Side-chain changes in a nanobody against an ABM domain-containing protein

The surface this nanobody covers is a patch of helices beside a strand on an ABM domain-containing protein from Pseudomonadota. It mixes methionines with polar and charged side chains.

Target sequence: MKEVTLIGLLTASLFSITAQAEVIEIATFKLNDGVTVEEFTPLDKAVEMQHVSQQPGFISREAAHGDNGEWLVVVHWETIEDAEASMNSFMTAEAAKEFMSHLDANTMSMKRYSK

Starting nanobody: QVQLQESGGGLVQPGSSLRLSCAASGFTFDDYYMHWVRQAPGKGPEWVSIIGDDGGGTNYATSVKGRFSISRDNPSKTLYLQMNSLRPEDSAVYYCARTNPRADEWTFNAEHFDYRGQGTQVTVSS

Structure prediction before any mutation:
Amino acid sequence: MKEVTLIGLLTASLFSITAQAEVIEIATFKLNDGVTVEEFTPLDKAVEMQHVSQQPGFISREAAHGDNGEWLVVVHWETIEDAEASMNSFMTAEAAKEFMSHLDANTMSMKRYSK
Amino acid sequence: QVQLQESGGGLVQPGSSLRLSCAASGFTFDDYYMHWVRQAPGKGPEWVSIIGDDGGGTNYATSVKGRFSISRDNPSKTLYLQMNSLRPEDSAVYYCARTNPRADEWTFNAEHFDYRGQGTQVTVSS
Repeated sequence: MKEVTLIGLLTASLFSITAQAEVIEIATFKLNDGVTVEEFTPLDKAVEMQHVSQQPGFISREAAHGDNGEWLVVVHWETIEDAEASMNSFMTAEAAKEFMSHLDANTMSMKRYSK
Repeated sequence: QVQLQESGGGLVQPGSSLRLSCAASGFTFDDYYMHWVRQAPGKGPEWVSIIGDDGGGTNYATSVKGRFSISRDNPSKTLYLQMNSLRPEDSAVYYCARTNPRADEWTFNAEHFDYRGQGTQVTVSS
């Protein structure tokens, strides 16, 4: 009944990442007619949980909505290469297919800023 | 210099199929996401579909989903659009376009694409 366990947790907690966001990625778009915030919120959460937050260099993500079906996503990445790699694989994610099918792609734009 | 040449359009009846082609040259085709865009008379351009640089990551406008299928052949530097169950509202000039997913700014906004070809006319007449 001896547990020889778990000193590894100590070293992980000492490497708190104080990484500054190297790249801020801002995406904006409108939802398709008739798609509500209530309907889109779980789709937005799914792409975050199943793809974006799993990508190398991910720091944080925020989403917000405005009037008239407007949606905003802000992602912080450690490097521009990390943001690029996430975009390259995003369209292959199952959650991304549902996400993209509920928004008006003609209104979608993305821009990256360096800190 | 970058060249994109669309072909395969025509005059067809509702319910018909067509396959469009886009021949690319003057750039590393394999590094670019490719799009189809269409423009009907008197309307702004409408984004239709995207395909990722390796042939995955396909997506479609809701107006064509389930009827259109985008594909590419990287060895031949050619992009395709298979259009099934054509409707009169699909009548337009169809263009292909590229985007670099590694750029600081890119968009699905069809008014902002850099069109390089003359397009190919699709007319679905009832």

All structures and effects on binding described here are computed, not measured. Residues are numbered sequentially along each chain, not by an antibody scheme.

In the starting design, the binder's CDR3 loop runs along the target strand, with D104, W106 and F108 making backbone hydrogen bonds to target R112, M110 and M108. On the helical side, binder Y33 in CDR1 rests against target N88, and binder N59 in CDR2 meets target M100.

How does Y33H+D53E+N59D+E105D compare with the starting design? It comes out behind in the prediction. The changes replace binder residues that touch target N88, M100 and K111. The variant cannot be placed reliably on the target, so there are no new contacts to explain the loss.

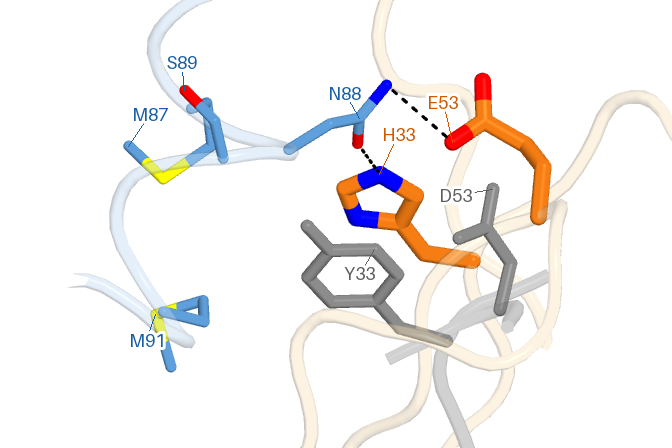
Binder changes Y33H+D53E, with old side chains in gray, new ones in orange, and target M87, N88, S89 and M91 in blue. Here and below, any dashes link polar atoms that lie close in one sampled model; the text counts only contacts that most of the models share.

What does Y33V+E105D do to the starting design? The pair is computed to be unfavorable. Valine removes the ring beside target N88, and aspartate shortens the side chain that meets target K111. Lost reach could matter at either site, but the modelled complex is too uncertain to show it.

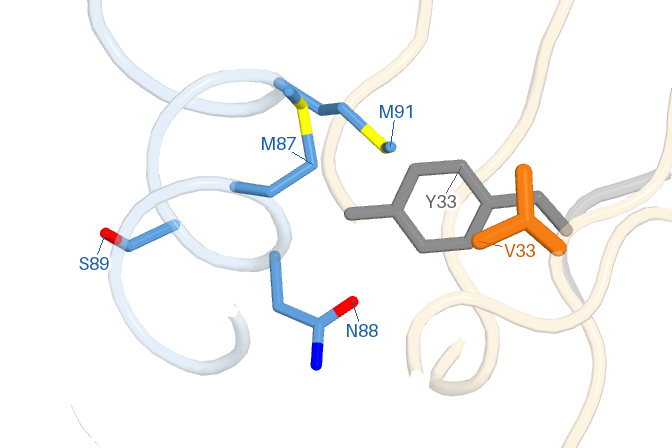
Binder change Y33V with target M87, N88, S89 and M91.

How does the starting design respond to G52N+D53L+G57W+F108M? The result is a large predicted gain. In CDR2, glycine 52 has no steady contact, whereas N52 hydrogen bonds to both the side chain and the backbone of target N88. Binder L53 settles against that same asparagine, which D53 only grazes, and binder W57 bonds to its backbone while covering target M91.

In CDR3, binder M108 keeps the backbone pairing but gives up phenylalanine's contacts with target M91 and M100. A fuller grip around target N88 plausibly explains the gain, though no change is tested alone. All four carry forward into the best design so far.

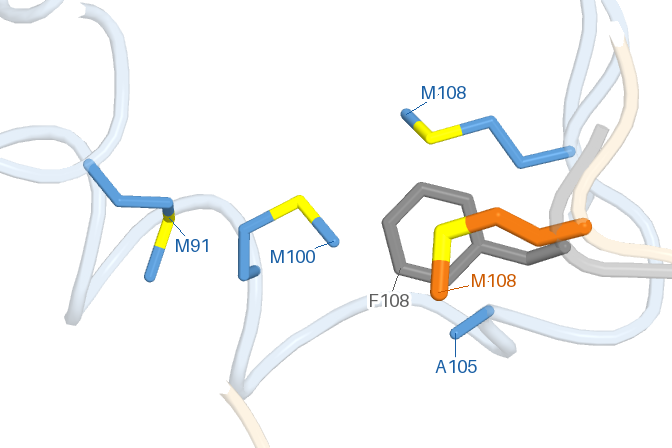
Binder change F108M with target M91, M100, A105 and M108.

Where does adding Y33I+N52Q leave that design? It falls far behind in the prediction. Binder Y33 touches target M87 and N88, but I33 holds no steady contact. Glutamine, one carbon longer than asparagine, loses the hydrogen bonds to target N88 and lies against M91 instead. Both changes appear to loosen the same site, and neither is kept.

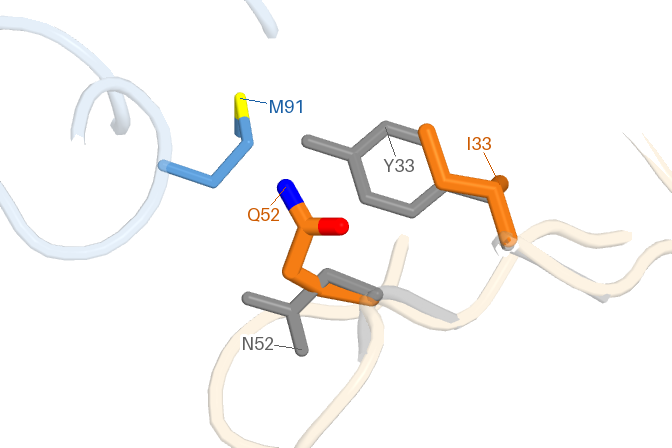
Binder changes N52Q+Y33I near target M91, with the old binder laid onto the new pose.

What is the effect of W57S+R102S+D104S+T107R? This variant is computed to be strongly unfavorable. Binder S57 trades tryptophan's contacts for target T92, S102 loses a salt bridge to target E81, and R107 lacks threonine's hydrogen bond to the backbone of target M108. Binder S104 retains the backbone pairing with target R112. The loss cannot be assigned to any one change.

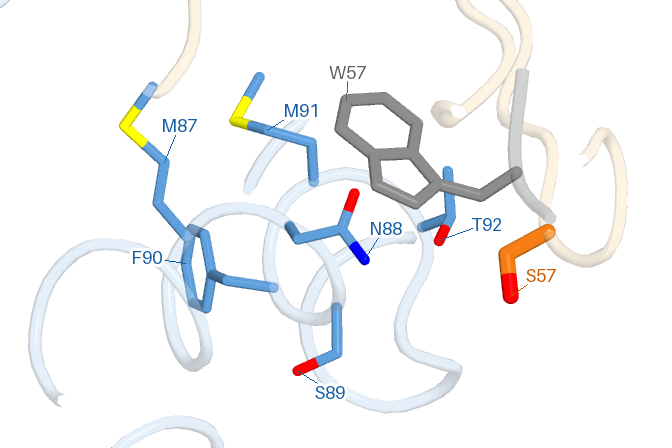
Binder change W57S with target M87 through T92.

How does L53N+M108D fare? It brings a large predicted loss. Binder L53 lies against target N88, and binder M108 sits by target A105 and M108. Placing a charged aspartate beside those two nonpolar residues is probably costly, but the variant has no dependable pose, and L53N may contribute.

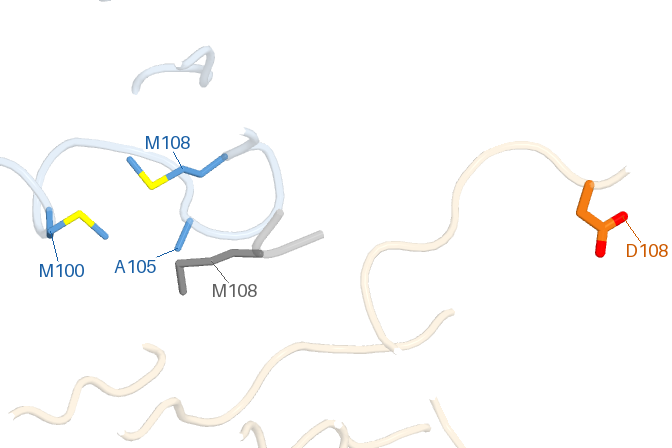
Binder change M108D with target M100, A105 and M108, the variant laid onto the earlier design's pose.

What happens with W57S+D104M? The pair comes out ahead in the prediction. Binder M104 keeps the backbone bond to target R112 and adds contact with the side chains of R112 and Y113, whose long carbon stem and ring should suit a flexible, nonpolar partner. Binder S57 stays against target M91 and bonds to its backbone instead of that of N88. Either change may help, and both join the best design so far.

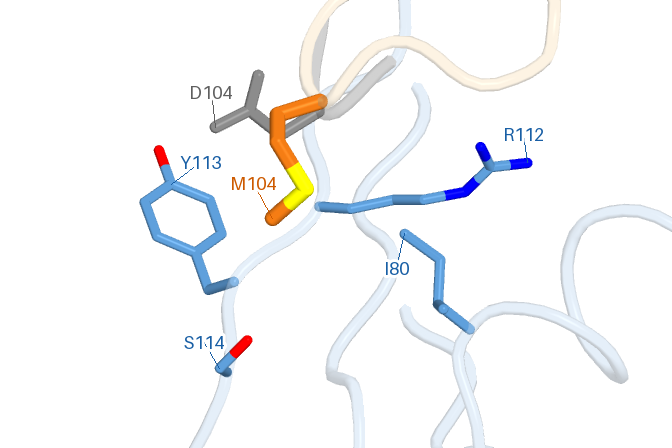
Binder change D104M with target I80, R112, Y113 and S114.

How does T58V+R102H compare? The prediction is about level, so neither change is adopted. Binder position 58 only brushes target M91, whether threonine or valine. Binder H102 stays against target E84 and replaces arginine's salt bridge with a hydrogen bond, which may be an adequate substitute.

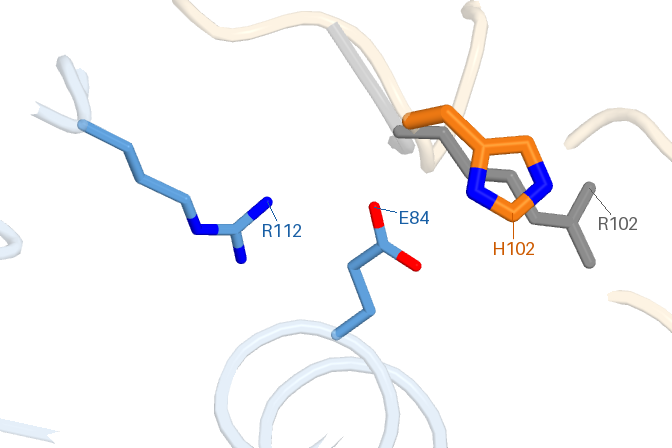
Binder change R102H with target E84 and R112.

What follows from N52S+R102G? A predicted loss results. The shorter S52 gives up the hydrogen bonds to target N88, while G102 keeps only a backbone hydrogen bond to target E84. The binder shifts, and its Y33 and L53 also lose interactions with target N88. Disruption there is a plausible cause, although glycine could also make CDR3 too flexible.

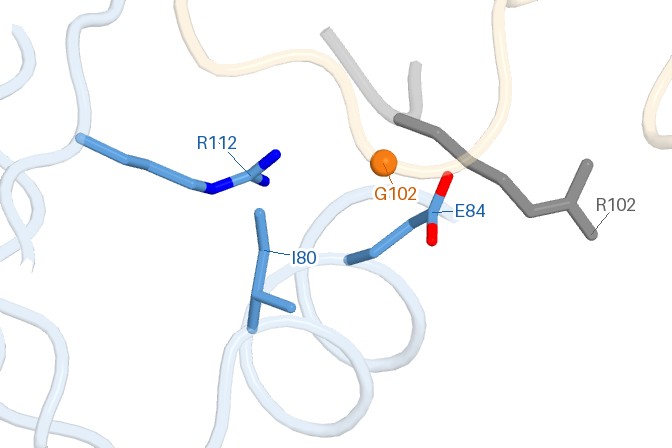
Binder change R102G with target I80, E84 and R112.

Where does Y33I+A110H stand against the best design so far? It comes out far behind in the prediction. Binder I33 still touches target M87 and N88 but cannot make tyrosine's hydrogen bond, and binder H110 loses alanine's backbone bond to target N106. The pose moves, breaking the bonds from binder N52 to target N88. A branched side chain may substitute poorly for a flat ring at 33, though that change is not isolated.

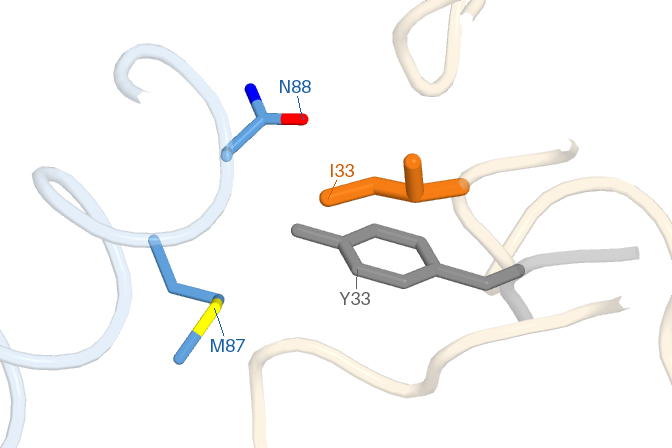
Binder change Y33I with target M87 and N88.

What does R102H do alone? It is computed to be roughly neutral and is not kept. Histidine again hydrogen bonds to target E84 in place of the salt bridge. Backbone bonds from binder P101 and A103 to target R112 also disappear, with little net effect.

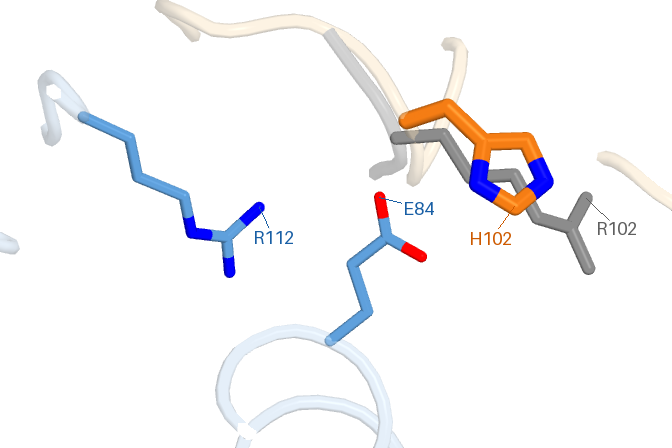
Binder change R102H beside target E84 and R112.

How does the design respond to S57G? The change is computed to be favorable, and the starting glycine returns to the best design so far. It gives up serine's hydrogen bond to target M91 and only skims M91 and T92. Binder Y33 and I50, however, now reach target M91, which suggests that removing the side chain lets larger residues close around the methionine.

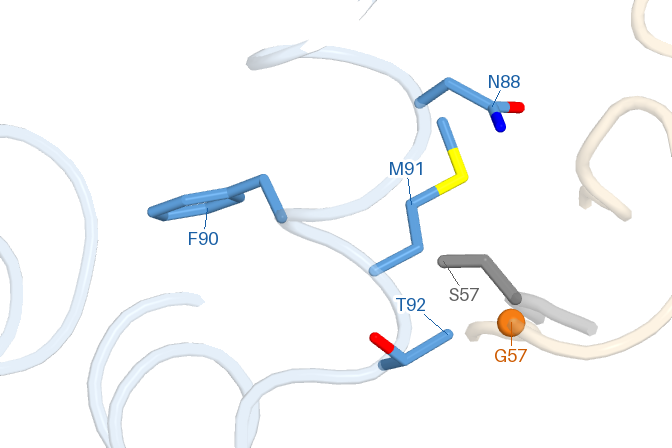
Binder change S57G with target N88, F90, M91 and T92.

What comes of reversing a charge with R102D? The prediction hardly moves, and arginine stays. Binder R102 here forms salt bridges with target E81 and E84, whereas aspartate puts a negative charge next to E84. These contacts do not explain the tie, but it suggests that the salt bridges add little.

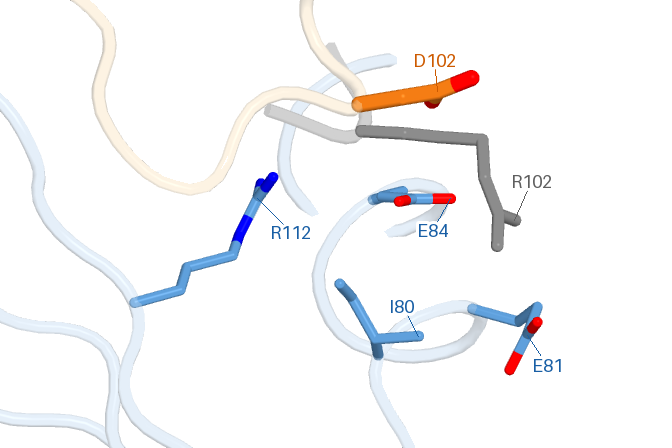
Binder change R102D with target I80, E81, E84 and R112.

What is the outcome of I50W+M108V? It is a large predicted loss. Binder W50 reaches target M87 as well as M91, but binder Y33 loses its own contact with M91. Binder V108 keeps the backbone pairing, yet its side chain leaves target A105 and M108 for N106. Crowding at 50, short reach at 108, or both could be responsible.

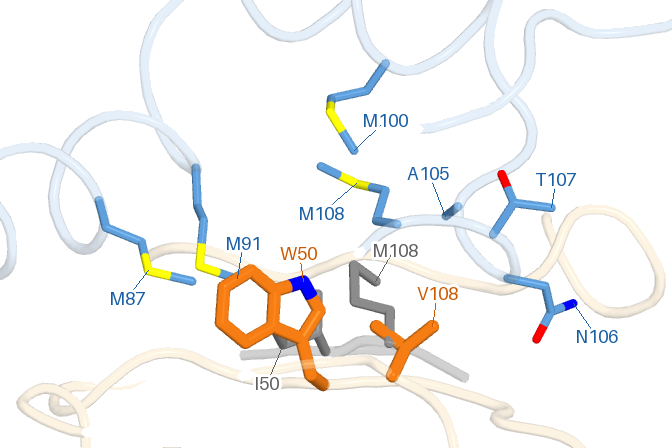
Binder changes M108V+I50W with target M87, M91, M100, A105, N106 and M108.

How does Y33F+T58W fare? It gives a predicted gain, and both changes are kept. Binder F33 retains tyrosine's contacts with target M87, N88 and M91 without the hydrogen bond, so the hydroxyl seems dispensable. Binder W58 makes only glancing contact with target M91 and K97, while binder W106 gains contact with target M108. The contacts do not reveal which change helps.

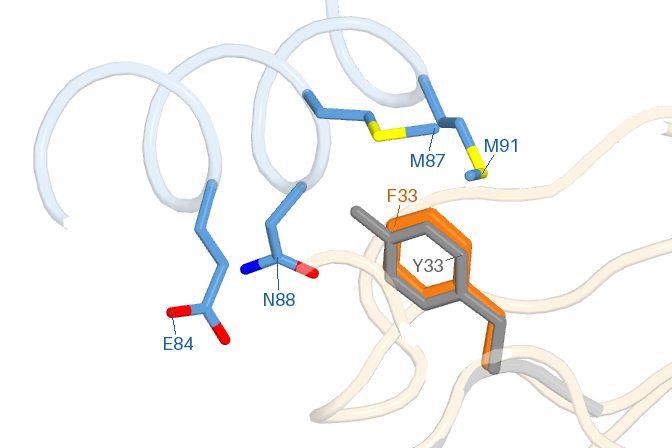
Binder change Y33F with target E84, M87, N88 and M91.

The best design overall carries Y33F+G52N+D53L+T58W+D104M+F108M. It comes out far ahead of the start in the prediction, with a confidently modelled interface.

Its sequence: QVQLQESGGGLVQPGSSLRLSCAASGFTFDDYFMHWVRQAPGKGPEWVSIINLDGGGWNYATSVKGRFSISRDNPSKTLYLQMNSLRPEDSAVYYCARTNPRAMEWTMNAEHFDYRGQGTQVTVSS

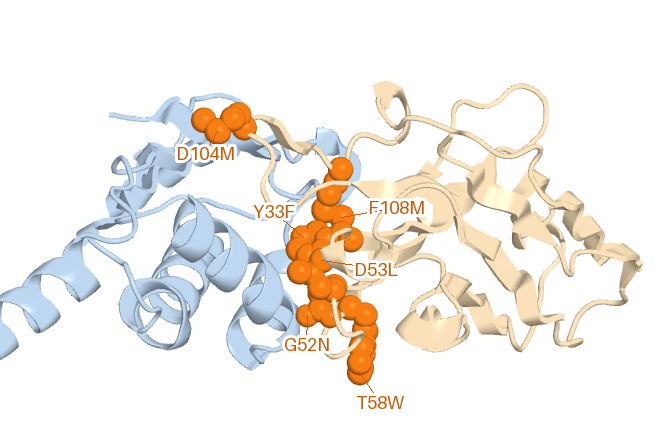
The final complex, with the target in pale blue, the binder in pale orange, and side chains that differ from the start as orange spheres.

Against this target, the predictions favor a binder that holds both helix and strand. Around target M87, N88 and M91, they favor an aromatic ring such as phenylalanine at binder position 33, asparagine at 52 for hydrogen bonding, and the nonpolar I50 and L53, with glycine preferred over serine at 57. Along the strand, they favor CDR3 backbone pairing supported by methionines at binder positions 104 and 108. Between these, binder E105 pairs with target K111, W106 lies against target methionines, and T107 bonds to the target backbone.

Binder position 102 tolerates histidine or aspartate, so its positive charge appears optional. The predictions disfavor variants with valine, isoleucine or histidine at 33, glutamine or serine at 52, tryptophan at 50, aspartate at 105, or aspartate or valine at 108, although each of these is tested only alongside other changes.